The target is Cmr5, a CRISPR type III-B/RAMP module-associated protein from Cyclobacteriaceae.

Target sequence: MNKRIEQMIPLAFSAVEESQGLVENGAISKQYNGYIASFGASVVLSGMLMSLIYNHRNSTDQHRVRSEKDKSPLFRALFQVVKQYRNDTASQSGDLLAYYQACTDKRLLKSQIMDAAVAIKLVVRTFKLVD

Starting nanobody sequence: QVQLQESGGGLVQAGGSLRLSCKASGITVSKLFMTWYRQAPGKERELVALINEKGSRLTVDSVKGRFTISRDNVQNTVYLEMNNLKPEDTAVYYCNAVDMRTRQSYWGQGTQVTVSS

Backbone model:
């Protein structure tokens, strides 16, 4: 585990607990474990921008496949980890997609988002996972 | 100066139990996010258990039901109780503390746990 991921574990734990709809009755849906893993694979295959666009679209009722859960709690947690890690209190971006698009150093931000996704995945797996 | 000191490792037979201790000095454990990691030979360090400053605690799936993290604010110590130990639990166990206000991170030196079959 790299040093940045280790530093993000406490932030990921807080973000997962605080993201409304992610932890319910002390448990997390198994689908969220799948969604964070799928996001990581998507970035490798399709790049960061397209992956964020796809997941932003699927977090709305208009574009969500009927069997999928709303992904927005997961991506709010991801955004929170990244902002907190960067100590960025000045940003006015409303979500991770907008934040990525506004960033001038996209290479560094991409690596931070990927590490934050790993940290969230590790934390999510420590919760009780339910169907 | 903040220091973390692990203890309680050793050699144990499979099915046995150990309790690891992480004693803090120079800072109060009740204000820290505390994590246990382990590293087996030839492998990357991995998360085992965590307890946040509010007392919420979790363990990874591979040790769930066998390992328990706890905090004793009087002794200024965090524990990892390990039951029903298996050879695959053999590793150096590290405690990590993070002060969530400052984001400062502290590591102990590690304690060896060896589980023989």

Nothing here is measured in a lab: the structures are predicted, and each effect is judged by a computed score for the interface.

What does F33W do in the binder's CDR1, where the starting phenylalanine rests against target I9, P10 and F13?

Result: Predicted binding is much weaker, and the starting design remains the reference. The mutant cannot be placed reliably on the target, perhaps because tryptophan's double ring is too large for this spot.

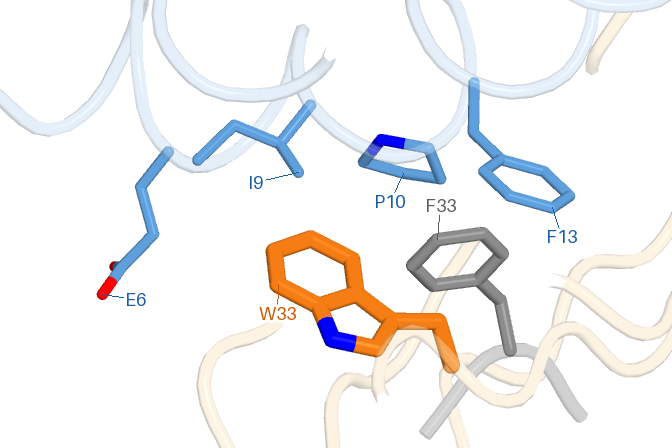
F33W beside target E6, I9, P10 and F13, with the old side chain gray, the new one orange and target residues blue. Only one of the repeated predictions is pictured each time, with dashes for its possible hydrogen bonds; a bond that most other predictions lack is treated as absent in the text.

In CDR2, binder N52 lies against target F13. How does N52L fare?

Result: Predicted affinity is far lower, and no dependable binding position emerges. Leucine might seem a natural partner for an aromatic ring, but asparagine's polarity or shape may matter here.

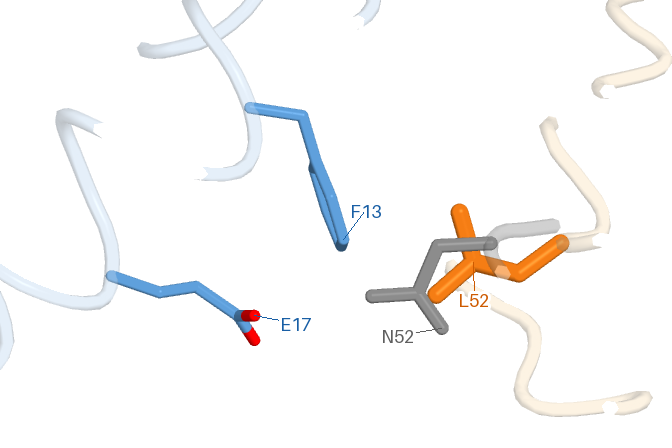
N52L with target F13 and E17.

What if F33L is paired with T59Y in CDR2? Binder F33 contacts target I9, P10 and F13, while T59 only grazes target T126.

Result: The mutant is far inferior by the score, and its placement is uncertain. Losing the flat ring at 33 could be responsible, but so could the added bulk at 59.

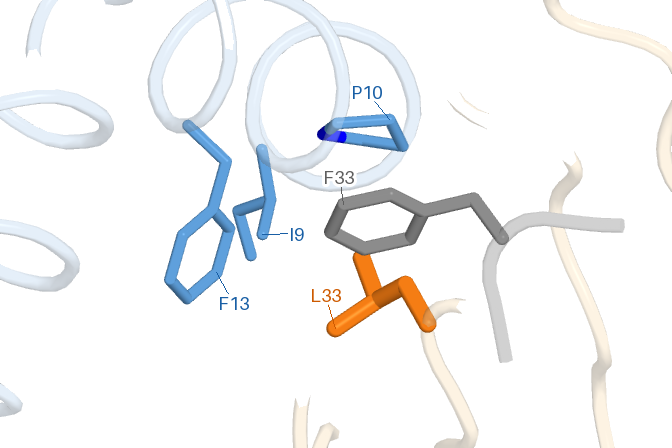
F33L with target I9, P10 and F13.

Binder S56, in CDR2, touches target F13 and hydrogen bonds to target E17. What follows from S56R?

Result: The modelled interaction gets stronger, and this mutant becomes the reference. R56 keeps the F13 contact, forms a salt bridge with E17, reaches target T126 and F127, and hydrogen bonds to the T126 backbone. The binder shifts, bringing its L58 against target L122, while its framework residues Y37, E44 and R45 lose contacts with target M1 and E6. Arginine's reach and charged tip probably outweigh those losses.

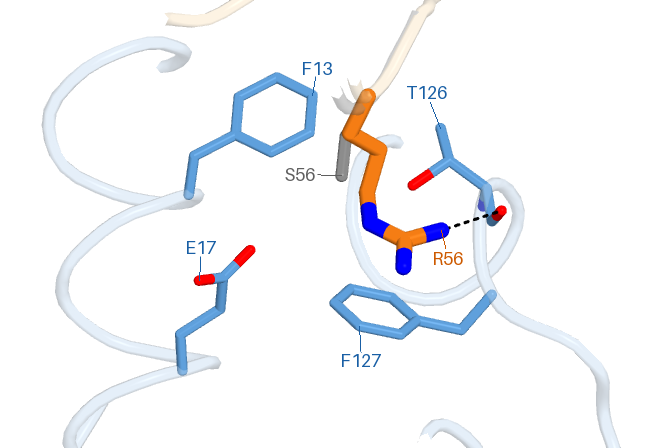
S56R with target F13, E17, T126 and F127, the old binder laid onto the new pose.

How does F33I compare, putting a branched aliphatic side chain where the binder's ring meets target I9, P10 and F13?

Result: The substitution is expected to reduce affinity and is not kept. I33 holds only P10, although binder M100 gains contact with target L11. Isoleucine seems unable to span the patch that the ring covers.

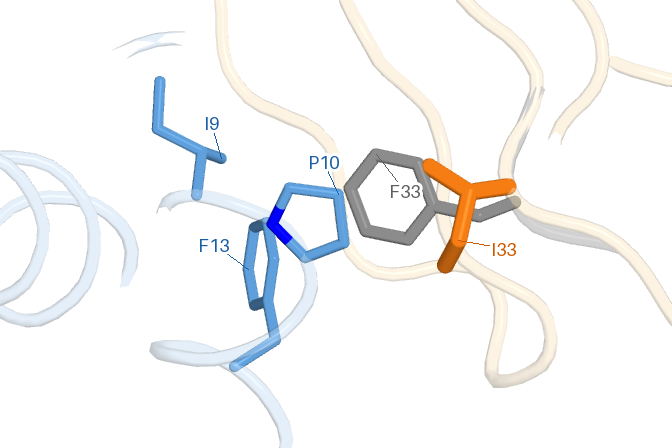
F33I with target I9, P10 and F13.

Binder R56 engages target F13, E17, T126 and F127. What is the effect of R56I?

Result: Predicted binding is far weaker. The binder moves, and I56 retains only F13. A short nonpolar side chain can supply neither the salt bridge nor the hydrogen bond, which likely explains the drop.

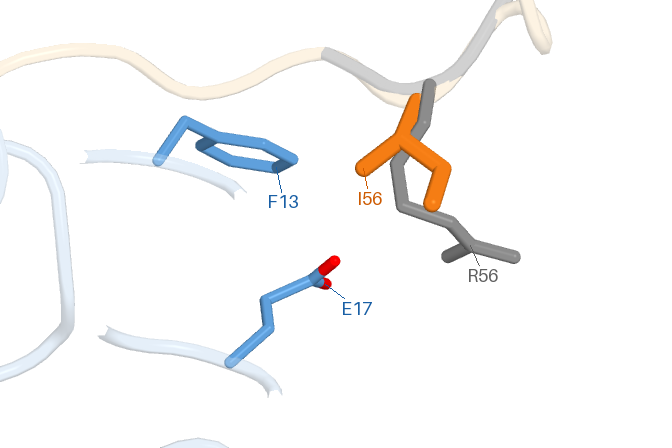
R56I with target F13 and E17, the old binder superposed on the new pose.

What about R56Q with L58R, both in CDR2? R56 has the contacts just described, and L58 sits against target F13, L122 and T126.

Result: The modelled interaction gets much weaker, with no trustworthy arrangement of the complex. Glutamine shortens 56 and removes its charge, while arginine at 58 brings a charge to a largely nonpolar surface. Either could be at fault.

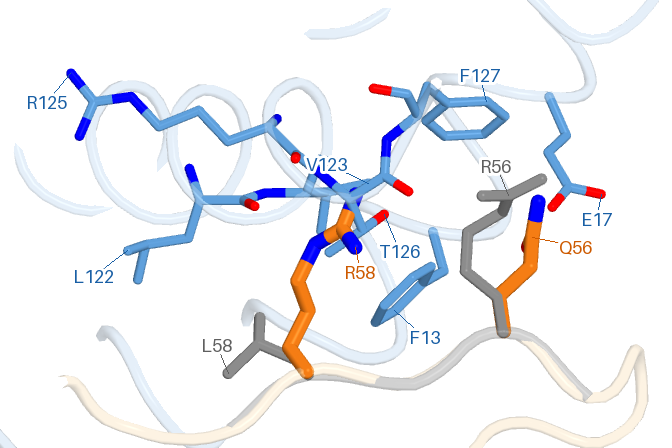
R56Q and L58R laid onto the earlier pose, near target residues including F13, E17, L122 and T126.

Binder S30 in CDR1 has no consistent target contact, and R57 in CDR2 only brushes target T126. What do S30R and R57I do together?

Result: Predicted affinity is higher, and both substitutions pass into the reference. R30 still has no regular partner, and I57 only skims T126, so the contacts do not explain the gain or show which substitution supplies it.

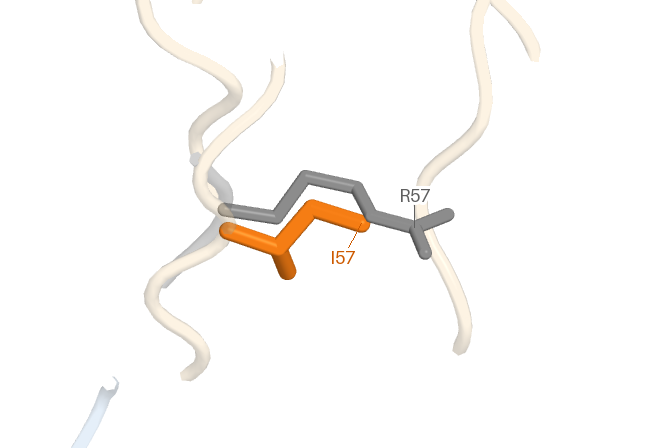
R57I, with no target residue near enough to be drawn.

In this reference, binder F33 lies on target P10 and F13, and I57 grazes target T126. How does F33V with I57L perform?

Result: It is inferior by the score. V33 touches only P10, and L57 makes marginal contact with F13 and T126. Binder Y37, N52 and M100 pick up target E6, F13 and L11 respectively, but R56 lets go of T126. The resemblance to F33I suggests that the missing ring matters, though I57L may contribute.

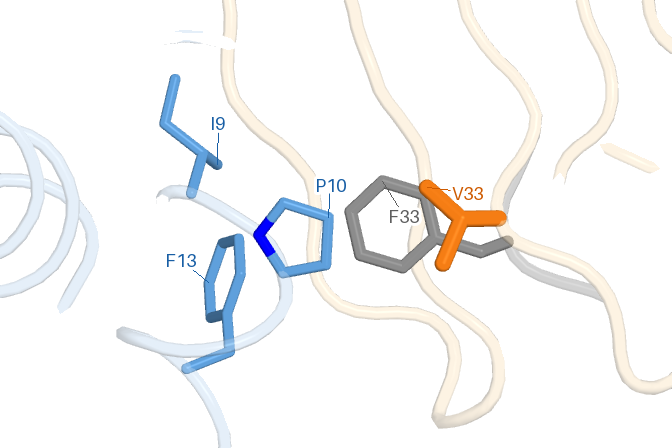
F33V with target I9, P10 and F13.

What happens when F33I accompanies N52S? The binder's ring contacts target P10 and F13, while N52 now sits at the fringe of target F13 and E17.

Result: Predicted affinity is much lower. I33 keeps only P10, and S52 settles against F13. Binder R56 trades its hold on target T126 for a hydrogen bond to the backbone of target G26, and binder K54 and M100 gain target E17 and L11. These additions apparently cannot replace the lost contacts, though the two substitutions' shares are unclear.

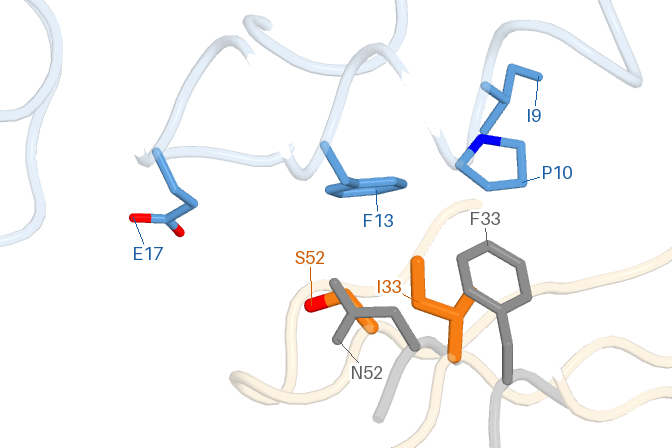
F33I and N52S with target I9, P10, F13 and E17.

Binder R56 currently lies against target F13, T126 and F127 and hydrogen bonds to the T126 backbone. What does R56K, which keeps the charge, do?

Result: Predicted binding is much weaker. K56 touches F13 and forms a salt bridge with target E17, but loses T126 and F127. As the binder shifts, its F33 and Y37 gain target I9 and M1, its L47 moves from target E6 to T126, and its L58 leaves target L122. Charge alone seems insufficient without arginine's broad, hydrogen-bonding guanidinium group.

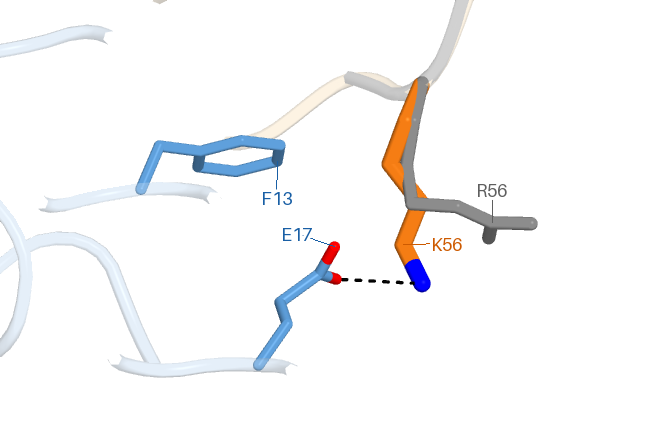
R56K with target F13 and E17, the old binder laid onto the new pose.

In CDR3, binder M100 rests on target P10. How does M100I fare?

Result: The modelled interaction gets weaker. I100 still touches P10, so the contacts offer no clear explanation. Flexible methionine may simply fit more easily than a branched side chain.

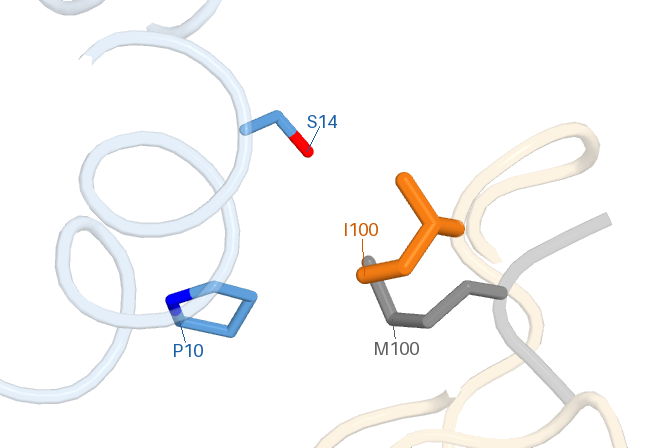
M100I with target P10 and S14.

What comes of N52T, where the binder's asparagine lightly touches target F13 and E17?

Result: The substitution is expected to reduce affinity sharply. T52 makes fuller contact with F13, which does not account for the loss. Threonine's branching near the backbone, or the missing amide, might unsettle CDR2.

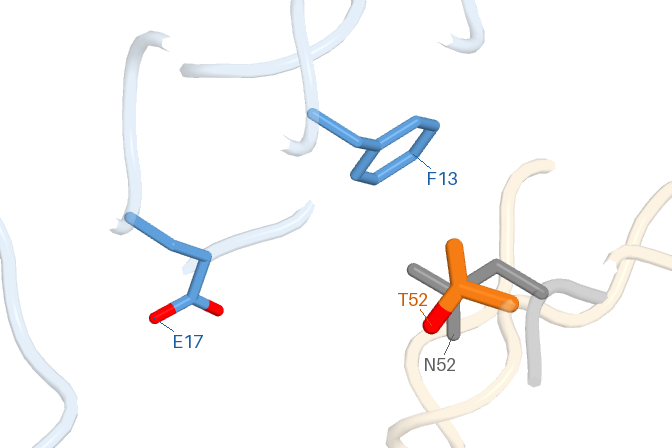
N52T with target F13 and E17.

Binder L58 nestles among target I9, F13, L122 and T126. What is the effect of L58F?

Result: The mutant is far inferior by the score. F58 touches the same residues, so the cause is not evident from its partners. A larger, rigid ring may fit this space less well than leucine.

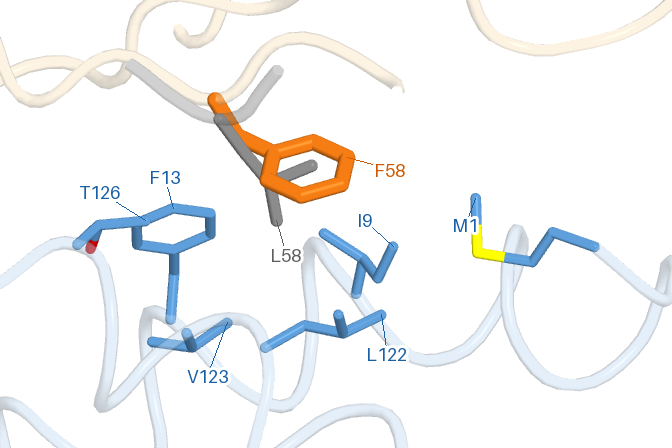
L58F among target M1, I9, F13, L122, V123 and T126.

What if R56S restores the starting serine, replacing the binder arginine that meets target F13, T126 and F127?

Result: Predicted affinity is far lower. S56 reaches only F13, and the binder repositions. Its F33, Y37 and L58 gain target I9, M1 and F127, while its L47 and L58 lose target E6 and L122. This supports the idea that arginine anchors the binder near T126.

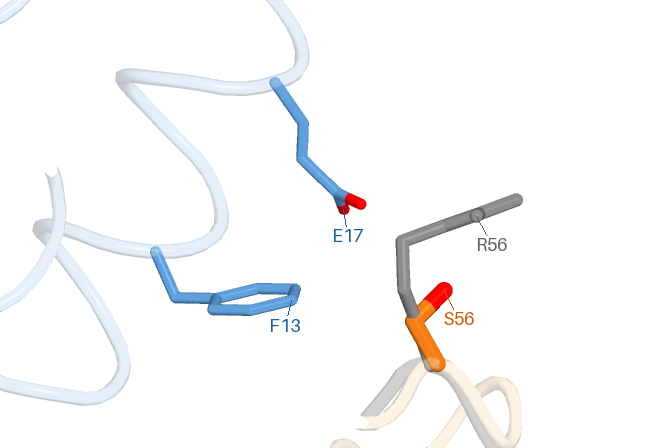
R56S with target F13 and E17, the old binder superposed on the new pose.

Binder N52 only skims target F13 and E17. How does the much larger side chain of N52W compare?

Result: Predicted binding is weaker. W52 spreads over target F13, S14 and E17. Binder F33 and M100 gain target I9 and L11, and binder R103 hydrogen bonds to the backbone of target Q84. The added contacts may partly offset the loss of asparagine, since the penalty is smaller than with threonine.

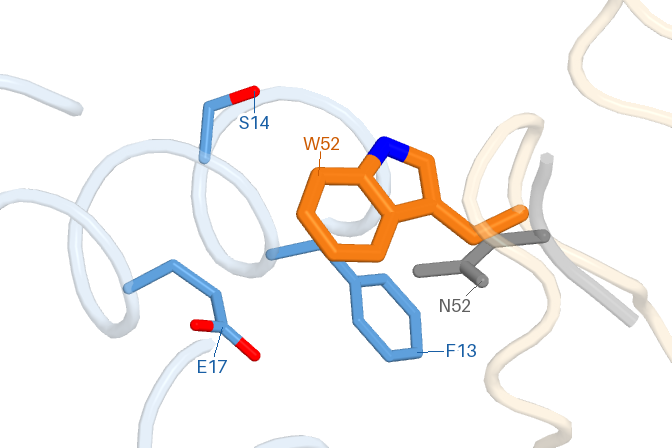
N52W with target F13, S14 and E17.

What do R56F and L58W do together? Binder R56 engages target F13, T126 and F127, and L58 meets target I9, F13, L122 and T126.

Result: The modelled interaction gets far weaker. F56 retains only F13, and W58 only T126. The binder shifts, with its Y37, E44 and R45 engaging target M1 and E6 as its L47 leaves E6. The two aromatic side chains may keep CDR2 from seating closely.

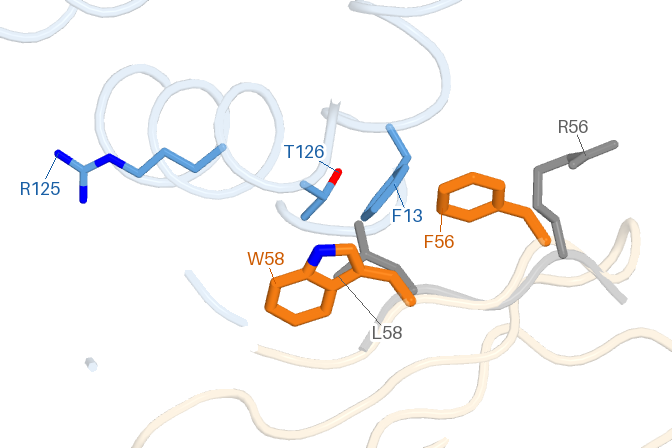
R56F and L58W with target F13, R125 and T126, the old binder laid onto the new pose.

Binder F33 lies against target P10 and F13. What follows from F33Y, which adds a hydroxyl to the ring?

Result: The substitution is expected to enhance affinity and joins the reference. Y33 keeps both contacts, and binder N52 now rests against F13. The preserved ring probably maintains the fit, but no hydrogen bond from the hydroxyl to the target appears, so its role is uncertain.

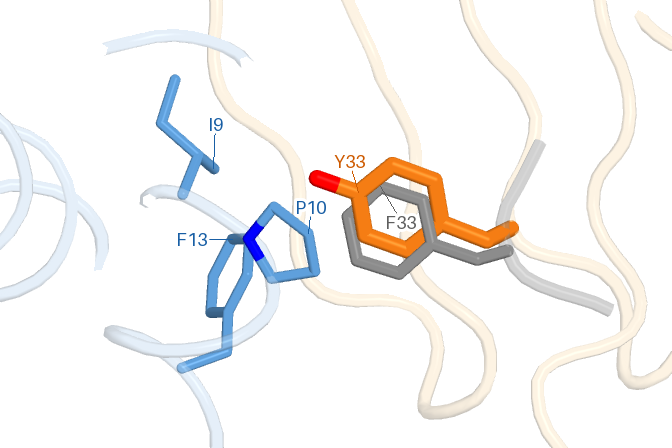
F33Y with target I9, P10 and F13.

Which design is best overall? It carries S30R, F33Y, S56R and R57I, has a confidently modelled interface, and is far superior to the start by the score.

Its sequence: QVQLQESGGGLVQAGGSLRLSCKASGITVRKLYMTWYRQAPGKERELVALINEKGRILTVDSVKGRFTISRDNVQNTVYLEMNNLKPEDTAVYYCNAVDMRTRQSYWGQGTQVTVSS

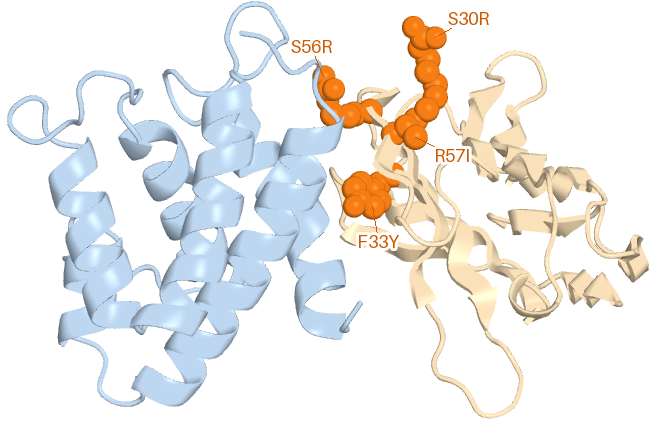
The whole final complex, with the target pale blue, the binder pale orange and side chains that differ from the start as orange spheres.

What does this target want from a binder? The predictions favor one that surrounds target F13, here with binder Y33, L50, N52 and R56. At binder position 33 they favor a single aromatic ring covering target P10 and F13, preferably tyrosine. At 56 they favor arginine, which reaches target F127 and the T126 backbone, and at 58 a leucine against target I9, L122 and T126. Asparagine is preferred to every replacement tried at 52, and methionine to isoleucine at 100.

Binder K54 adds a salt bridge to target E17 and binder L47 contacts target E6, though neither position is varied here. The binder's R30 and I57 are favored as a pair, for unclear reasons.

The predictions argue against aliphatic residues or tryptophan at 33, against replacing arginine at 56 even with lysine, and against aromatic bulk at 58. Extra contacts elsewhere generally do not make up for disturbing these positions.